Substitutions in an antibody Fv modelled against RelE

The target was RelE, the mRNA-degrading endonuclease of the RelBE toxin-antitoxin system.

Target sequence (residues unprefixed): MSEWDWELTDTARRDFDGLDEHARDRIASKLNEIVTDEWRDPPDHLEPLQGTPHQKLRVGPFRLGCRTDRTEHVLYVLRIRKRGGDAYRSDDD

Starting Fv (heavy chain H: and light chain L:, each numbered sequentially): VH: QVQLVQSGAEVKKPGASVKVSCKASGYTFTYSNMHWVRQAPGQGLEWMGYIDLDWGRTSYHQNFKDRVTMTRDTSISTAYMELSRLRSDDTAVYYCARIGWRDYLGVGMDIWGQGTTVTVSS VL: DIVMSQSPSSLSASVGDRVTITCKSSQSLYDDLFLGNRLAWYQQKPGKSPKLLIYWASKRESGVPDRFSGSGSGTDFTLTISSLQPEDFATYYCQQSLNGITFGQGTKLEIK

Predicted complex (target, then binder):
């Protein structure tokens, strides 16, 4: 039985809390989709970063730095960044 | 103590295969990727590829992808690199190296095996 | 592959000298997700495995003497040894890890 959860590190939590509600809902919905997928393991949804043990996930204009832990069944979100550096655009309401 | 210990030197004929082992101790084996790097005599370092030790997924440099297989056995904390159809220019020291992890950041190859000399001669 | 070019290929220097080795990449090494340059420096002595000196362009690895420092960003990076010691005789490599792994060709440092 594959019971996956996702978690934000302290840095990712701060990134997440800095987003508007629509962006937060969109990101959480995608993460929930990944960890509840009965057919694919979490890494199948992610792009590996070859120089580190990290993965990347795109959610609309956002990129999430991620790491999976197969033993603990946790998808860790390490960072959330909007494309183009620190600036955020308002999402459609 | 964190270390990577590799199997001993190998002498092979052209056309043969070699399989090098790399046993980890002192840290949680699956928390890092294992990279393989070789160095021909008098030459620089050449990256061959890596294996994700948690999932077993691999990524090989295009120069080796048709001849290299990287595997692991998590029950004995050991990674393997097998290179087939050996040529004389495969003579080199082969290293395993882990990518270190501090905070959120991969830091670089902070722990290297001692190297395994593979000599390919007729 | 991202190409890494080191200069010089070799140099000789005296104990106490300030030594600078440069590394240039064919494209920017800046990781705008994790906010840093994915560039490392290694020291390798004859018959030994490489040893990590500097990561993220400027962060010194634990146990590395403070005479070693890294600087630079984007495509241009520098390793500096502020006061060369006899044990610093070695070959030095830069390495990118933004997209795959590529090493520079190495810089051989000989002590006079």
């Amino acid at each position: 039985m594959s019971e996956w959860d996702w978690e934000l590190t302290d840095t990712a939590r701060r990134d997440f809390d800095g987003l508007d509600e629509h962006a937060r809902d969109r990101i959480a919905s995608k993460l929930n989709e990944i960890v509840t997928d009965e057919w694919r393991d979490p890494p199948d949804h992610l792009e590996p970063l070859q120089g580190t043990p990290h993965q990347k996930l795109r959610v609309g204009p956002f990129r999430l730095g991620c790491r999976t832990d197969r033993t603990e069944h946790v998808l860790y979100v390490l960072r959330i960044r909007k494309r183009g550096g620190d600036a955020y655009r308002s999402d459609d309401d | 103590q964190v270390q990577l210990v590799q199997s001993g030197a190998e002498v092979k004929k052209p056309g043969a295969s070699v399989k090098v082992s790399c046993k980890a101790s002192g840290y949680t084996f699956t928390y890092s990727n294992m990279h393989w790097v070789r160095q021909a005599p008098g030459q620089g370092l050449e990256w061959m590829g890596y294996i994700d030790l948690d999932w077993g997924r691999t990524s090989y440099h295009q120069n080796f992808k048709d001849r290299v297989t990287m595997t692991r056995d998590t029950s004995i904390s050991t990674a393997y690199m097998e290179l087939s159809r050996l040529r004389s220019d495969d003579t080199a020291v082969y290293y395993c190296a882990r990518i270190g992890w501090r905070d959120y950041l991969g830091v670089g190859m902070d722990i290297w095996g001692q190297g395994t000399t593979v000599t390919v001669s007729s | 592959d991202i190409v890494m070019s080191q200069s010089p290929s070799s140099l000789s220097a005296s104990v106490g000298d300030r030594v600078t080795i440069t590394c240039k990449s064919s494209q920017s090494l800046y990781d705008d997700l994790f906010l840093g340059n994915r560039l490392a420096w290694y020291q390798q002595k004859p018959g030994k495995s490489p040893k990590l000196l500097i990561y993220w362009a400027s962060k010194r690895e634990s146990g590395v003497p403070d005479r070693f420092s890294g600087s630079g960003s984007g495509t241009d990076f520098t390793l500096t040894i502020s006061s060369l010691q006899p044990e610093d005789f070695a070959t030095y490599y830069c390495q990118q890890s933004l997209n795959g792994i590529t090493f520079g060709q190495g810089t051989k440092l000989e002590i006079k």

All structures and binding effects reported here were predicted; none were measured.

With H:Y31K + H:L105E, the binder likely ranked above the starting design, and the mutant became the baseline. In CDR-H1, H:Tyr31 had only grazed Pro53 and Asp69, whereas H:Lys31 hydrogen-bonded to Arg67 through its backbone. In CDR-H3, H:Leu105 had brushed His54, and H:Glu105 found no stable partner. Neither substitution could be credited separately.

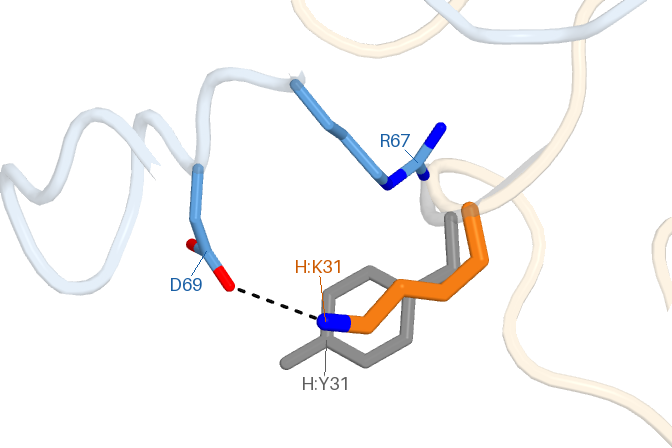
H:Y31K near Arg67 and Asp69, with the old side chain gray, the new one orange and target residues blue. These views use one predicted model apiece and draw its polar contacts as dashes; the text follows the consensus of the predictions, so the two can differ.

With H:Y104F introduced in CDR-H3, predicted affinity held about steady, and the baseline was kept. The phenylalanine retained the tyrosine's packing against Thr9 and Leu78, added Arg67 and Tyr76, and hydrogen-bonded through its backbone to His54. These additions brought no evident benefit in this background.

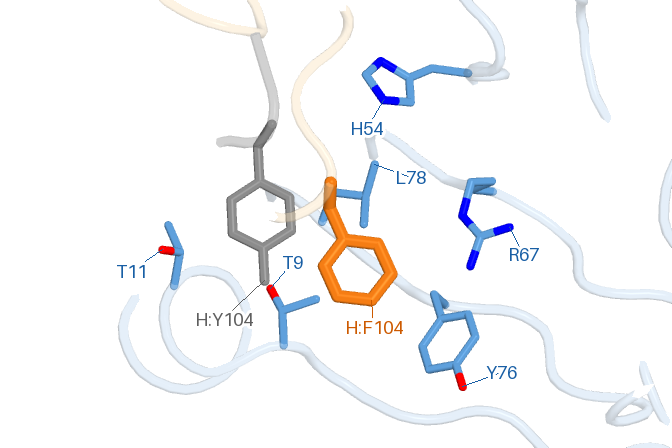
H:Y104F with Thr9, Thr11, His54, Arg67, Tyr76 and Leu78.

H:R57H + L:F34L greatly weakened predicted affinity and was discarded. H:Arg57 in CDR-H2 had rested on Pro43 and formed a salt bridge with Asp44, while L:Phe34 in CDR-L1 had lain against His54, Gly65 and Arg79. The mutant could not be placed reliably, so loss of these interactions was only a plausible explanation.

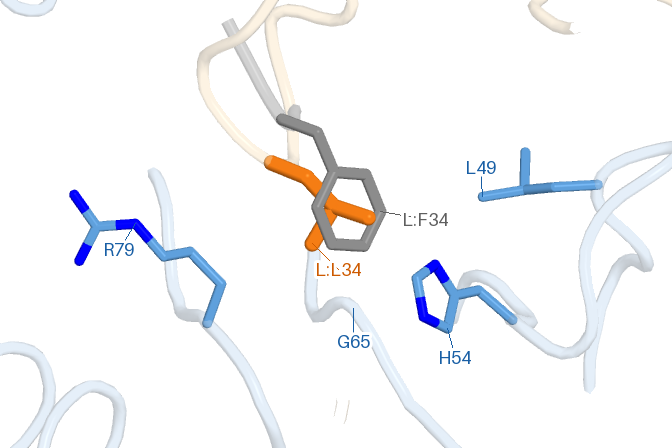
L:F34L with Leu49, His54, Gly65 and Arg79.

The H:I99L + L:D32E mutant was predicted to bind about as strongly as the baseline, which stood. H:Leu99 in CDR-H3 added Thr52 to the isoleucine's contacts with Gly51 and Pro53. In CDR-L1, the longer L:Glu32 gave up the aspartate's salt bridge with Arg63 and only skimmed Arg81 and Gly84.

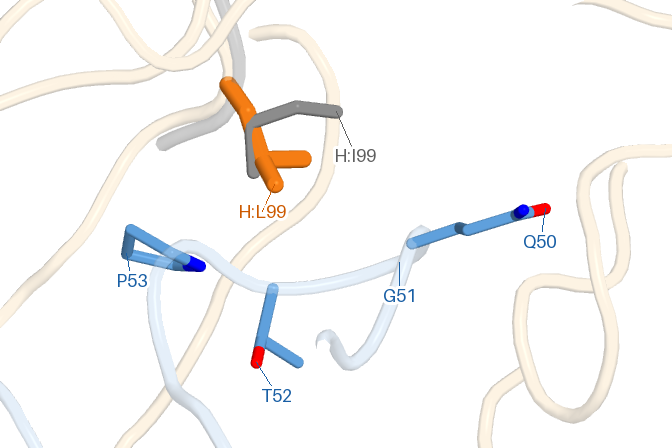
H:I99L with Gln50, Gly51, Thr52 and Pro53.

With L:I101F in CDR-L3, the binder likely ranked below the baseline, so isoleucine stayed. The ring packed against Gly51, which the isoleucine had hardly reached, and H:Asn33 and H:His35 gained hydrogen bonds to that target loop's backbone. However, L:Leu33 lost Lys56, suggesting that the added bulk shifted the fit elsewhere.

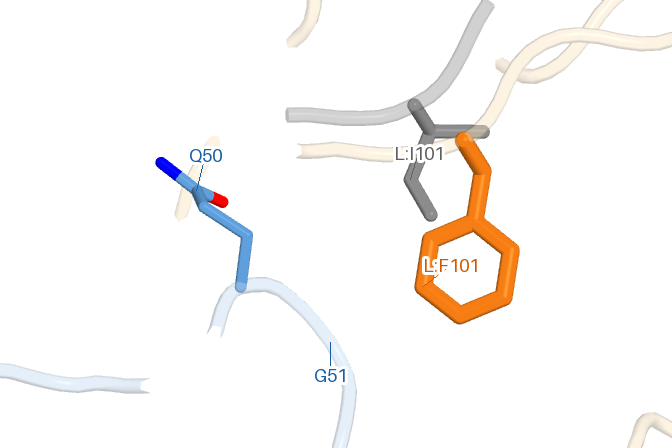
L:I101F with Gln50 and Gly51.

With H:I99M + L:L35I introduced, computed affinity was essentially unchanged, and neither was adopted. H:Met99 kept Gly51 but lost Pro53, while L:Ile35 in CDR-L1 lay against Arg81 as the leucine had. Both sites appeared to tolerate hydrophobic side chains of similar size.

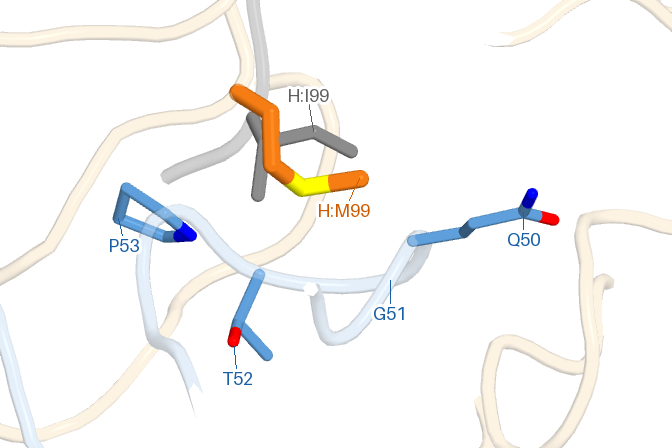
H:I99M with Gln50, Gly51, Thr52 and Pro53.

H:W101Y in CDR-H3 left predicted affinity much as it was and was not retained. The tyrosine preserved packing against Pro53 and Arg67 but lost His54, suggesting that a smaller aromatic ring sufficed here.

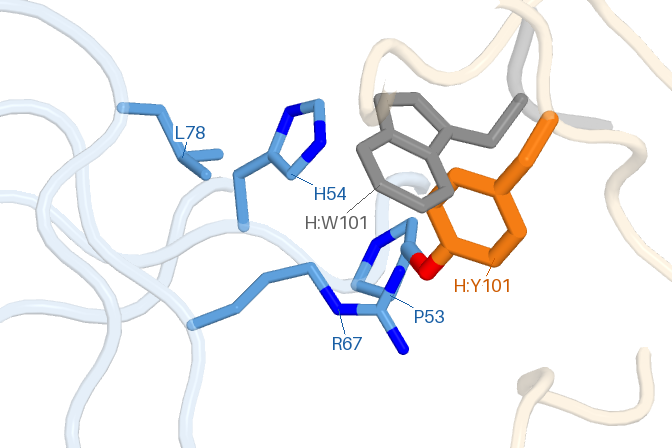
H:W101Y with Pro53, His54, Arg67 and Leu78.

The H:G100F mutant was predicted to bind more strongly than the baseline and replaced it. This CDR-H3 glycine had made no lasting target contact, and the phenylalanine only brushed Pro53, although H:Asn33 gained a hydrogen bond to the Thr52 backbone. Direct contact explained little; replacing a flexible glycine may have steadied the loop.

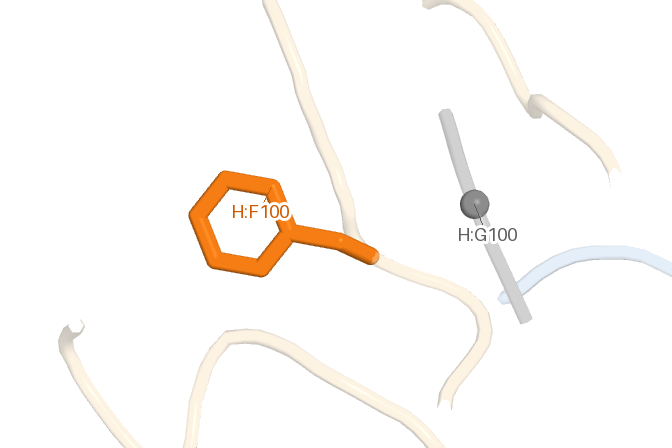
H:G100F, with no target residue close enough to be drawn.

With H:Y104F + L:S97N, the binder likely ranked above the baseline, and both were carried forward. H:Phe104 reached Tyr76 and Leu78 in addition to the tyrosine's Thr9. In CDR-L3, L:Asn97 kept the serine's packing against Gly51 and added a hydrogen bond to its backbone. The earlier neutrality of H:Y104F suggested a role for the amide, but the background had since changed.

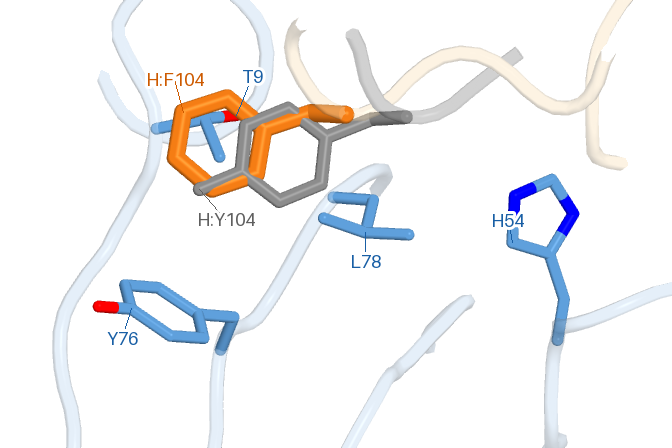
H:Y104F with Thr9, His54, Tyr76 and Leu78.

With H:Y50L + L:G100I introduced, modelled affinity fell, and the pair was dropped. H:Leu50 in CDR-H2 still met Gln50, as the tyrosine had. In CDR-L3, L:Ile100 lost the glycine's backbone-to-backbone hydrogen bond with Gln50. A branched residue may have disfavored the necessary backbone shape, though removal of the aromatic ring could also have mattered.

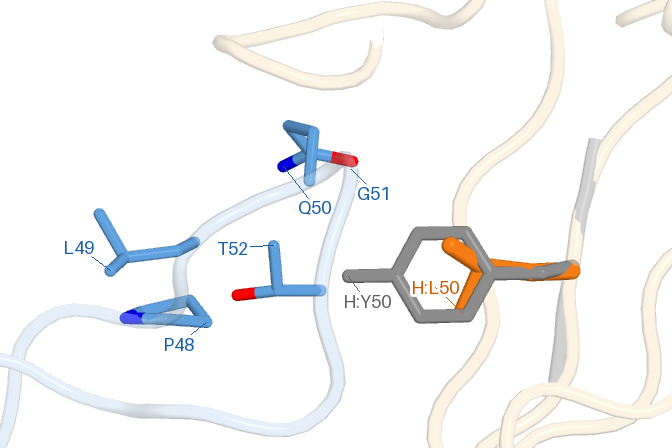
H:Y50L with the target segment from Pro48 to Thr52.

H:D54Q + L:L33P sharply weakened predicted affinity and was rejected. H:Asp54 in CDR-H2 had packed and hydrogen-bonded with Arg70, despite the like charge of nearby Asp69. L:Leu33 in CDR-L1 had covered Lys56, Arg63, Leu64, Gly65 and Arg81. No dependable binding arrangement emerged for the mutant. Proline may have distorted CDR-L1, but the two effects were inseparable.

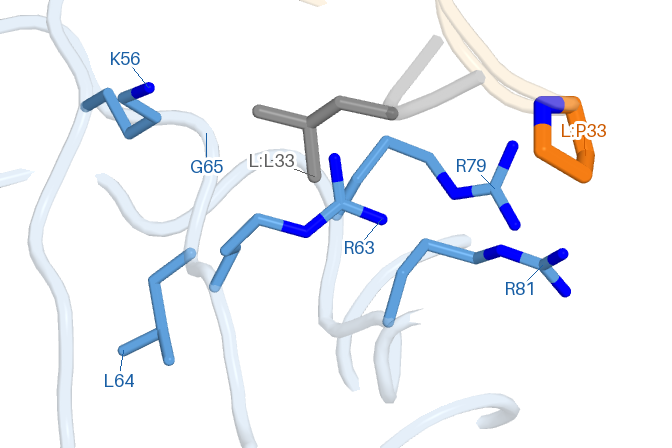
L:L33P laid onto the earlier design's pose, with Lys56, Arg63, Leu64, Gly65, Arg79 and Arg81.

The single L:F34L mutant was predicted to bind far less strongly than the baseline, which was kept. The phenylalanine had spanned His54, Gly65, Leu78 and Arg79, whereas the leucine merely grazed Leu49. Hydrogen bonds from L:Arg38 to His54 and L:Asn97 to Gly51 also disappeared. Hydrophobicity alone seemed insufficient, perhaps because a flat ring filled the space over Gly65 better.

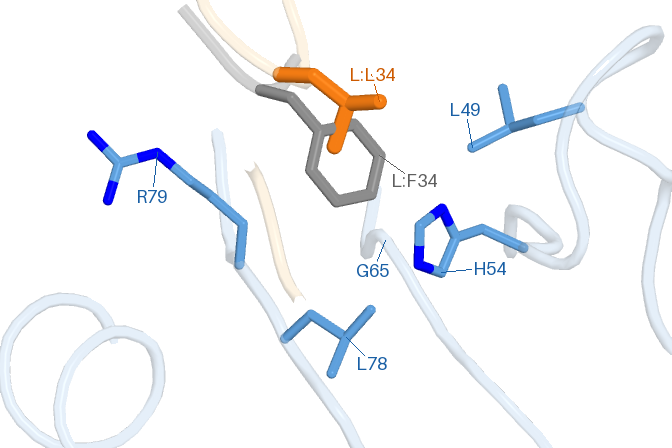
L:F34L with Leu49, His54, Gly65, Leu78 and Arg79.

With H:K31Y + L:F34Y, the binder likely ranked below the baseline, and neither was kept. H:Tyr31 exchanged the lysine's salt bridge to Asp69, present in this baseline, for a hydrogen bond and packing. L:Tyr34 held Gly65 and Arg79 but lost His54 and Leu78. Either the missing charge or a poorly accommodated hydroxyl could have been responsible.

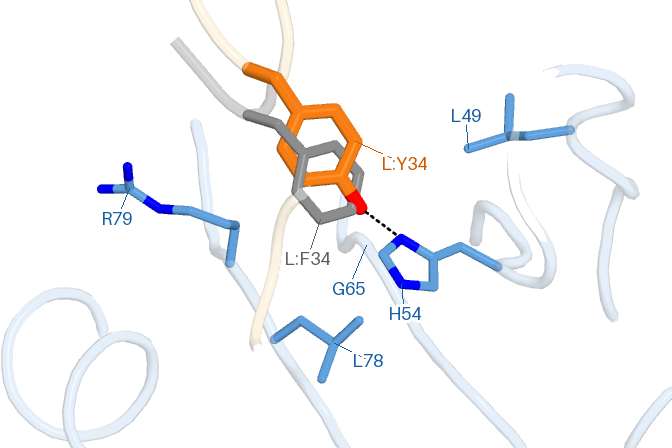
L:F34Y with Leu49, His54, Gly65, Leu78 and Arg79.

With L:D32N introduced, predicted affinity stayed about level, and the baseline remained. The salt bridge to Arg63 gave way to a hydrogen bond from the binder's backbone to Arg81. As with the earlier glutamate, that charge pair appeared dispensable.

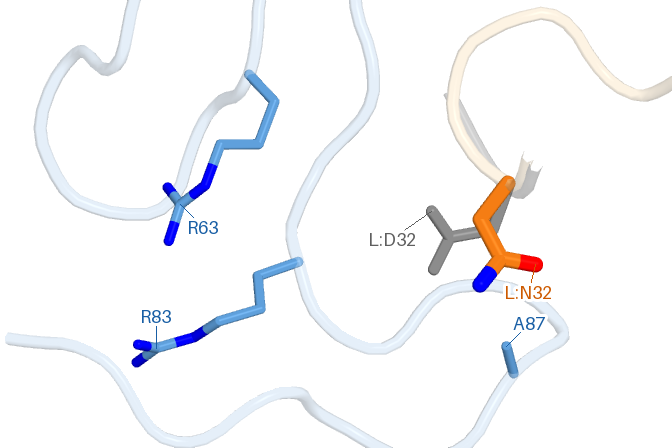
L:D32N with Arg63, Arg83 and Ala87.

H:R57L + H:W101Y greatly reduced computed affinity and was set aside. H:Arg57 had hydrogen-bonded to the Pro43 backbone, whereas the leucine made no persistent contact. H:Tyr101 packed against Pro53 and Arg67 instead of Arg67 and Tyr76, and hydrogen-bonded to Arg67. Because H:W101Y alone had been neutral in an earlier baseline, losing the long, charged arginine was the likelier cause.

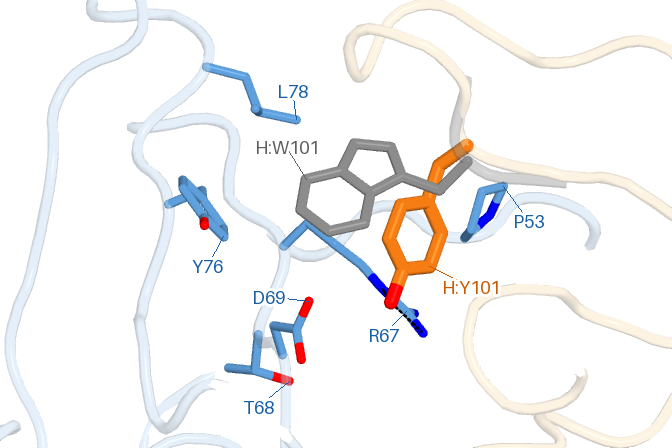
H:W101Y with Pro53, Arg67, Thr68, Asp69, Tyr76 and Leu78.

The H:G106H mutant was predicted to bind more strongly and became the baseline. This CDR-H3 glycine had lightly touched Pro53 and His54, and the histidine only skimmed Pro53. Elsewhere, H:Asn33, H:Tyr50 and H:Trp55 gained packing against Pro53, Gly51 and Thr68, respectively, while L:Asn97 lost its hold on Gly51. The benefit was probably indirect, perhaps through loop shape.

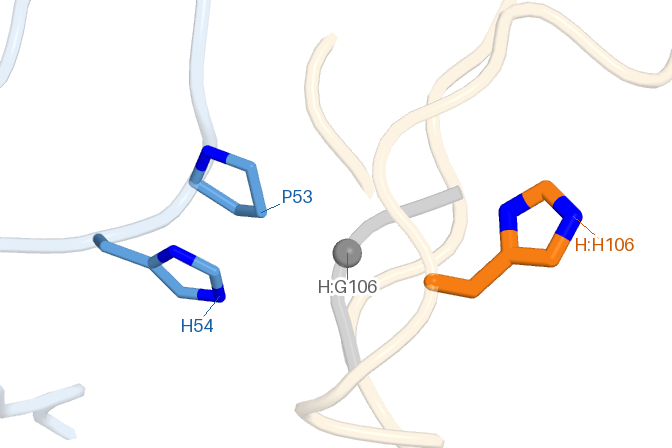
H:G106H with Pro53 and His54.

With the reversion H:F104Y, the binder likely ranked below the baseline, so phenylalanine stayed. Both residues contacted Tyr76 and Leu78 and hydrogen-bonded through the backbone to His54, but tyrosine traded Arg67 for Thr9. This small shift did not clearly explain the loss. Since the two had earlier performed alike, the preference apparently depended on the surrounding substitutions.

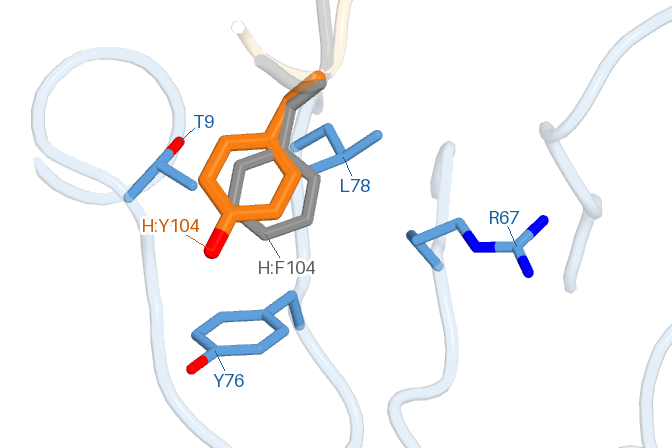
H:F104Y with Thr9, Arg67, Tyr76 and Leu78.

With L:F34W + L:R38T introduced in CDR-L1, predicted affinity fell steeply, and the pair was discarded. The tryptophan kept the phenylalanine's contacts and added Leu49, but the short L:Thr38 lost the arginine's packing against Thr52 and hydrogen bond to His54. H:Phe104 also lost its interactions with His54 and Arg67. The missing arginine, crowding by the larger ring, or both may have contributed.

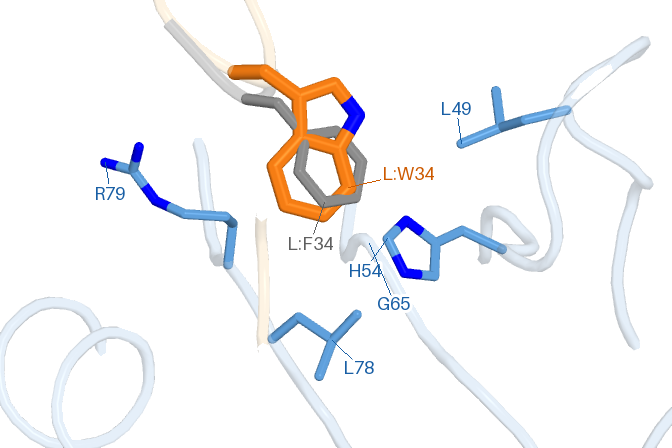
L:F34W with Leu49, His54, Gly65, Leu78 and Arg79.

The best design carried H:Y31K + H:G100F + H:Y104F + H:L105E + H:G106H + L:S97N. It was predicted to bind far more strongly than the starting Fv, with a confidently modelled interface.

Final sequence: VH: QVQLVQSGAEVKKPGASVKVSCKASGYTFTKSNMHWVRQAPGQGLEWMGYIDLDWGRTSYHQNFKDRVTMTRDTSISTAYMELSRLRSDDTAVYYCARIFWRDFEHVGMDIWGQGTTVTVSS VL: DIVMSQSPSSLSASVGDRVTITCKSSQSLYDDLFLGNRLAWYQQKPGKSPKLLIYWASKRESGVPDRFSGSGSGTDFTLTISSLQPEDFATYYCQQNLNGITFGQGTKLEIK

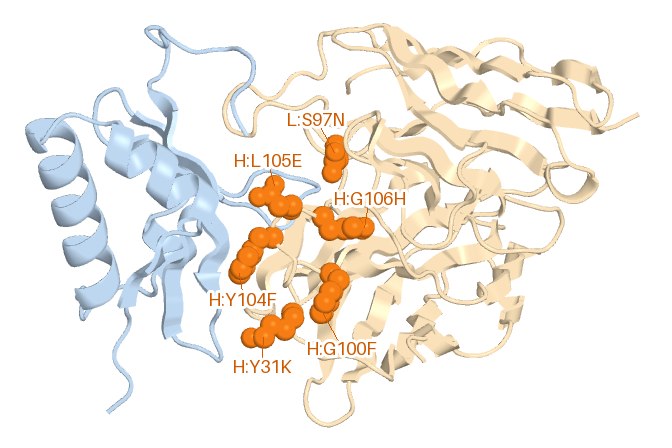
The final complex, with RelE pale blue, the binder pale orange and side chains differing from the start as orange spheres.

Overall, the predictions favored hydrophobic cover of the target strands around Gly65 by L:Phe34 and L:Leu33, with the clearest evidence for the phenylalanine. Aromatic H:Trp55 lay against Trp4, Pro43 and Arg70, H:Trp101 against Pro53 and Arg67, and H:Phe104 against Tyr76 and Leu78. Complementary charges accompanied this packing in the final model: H:Arg57 paired with Asp44, H:Lys31 with Asp69, H:Asp52 and H:Asp54 with Arg67, and H:Glu105 with Arg79. The loop from Gln50 to His54 was held by the long, polar L:Arg38 and the backbone of L:Gly100, among others.

The predictions also favored H:Phe100 and H:His106 over glycine despite little direct contact, and tolerated conservative changes at H:Ile99, L:Asp32 and L:Leu35. They argued against leucine in place of L:Phe34, phenylalanine in place of L:Ile101 and, in the final background, tyrosine in place of H:Phe104. On the less certain evidence of paired substitutions, they favored preserving H:Arg57 in particular, along with H:Tyr50, H:Asp54, L:Leu33, L:Arg38 and L:Gly100.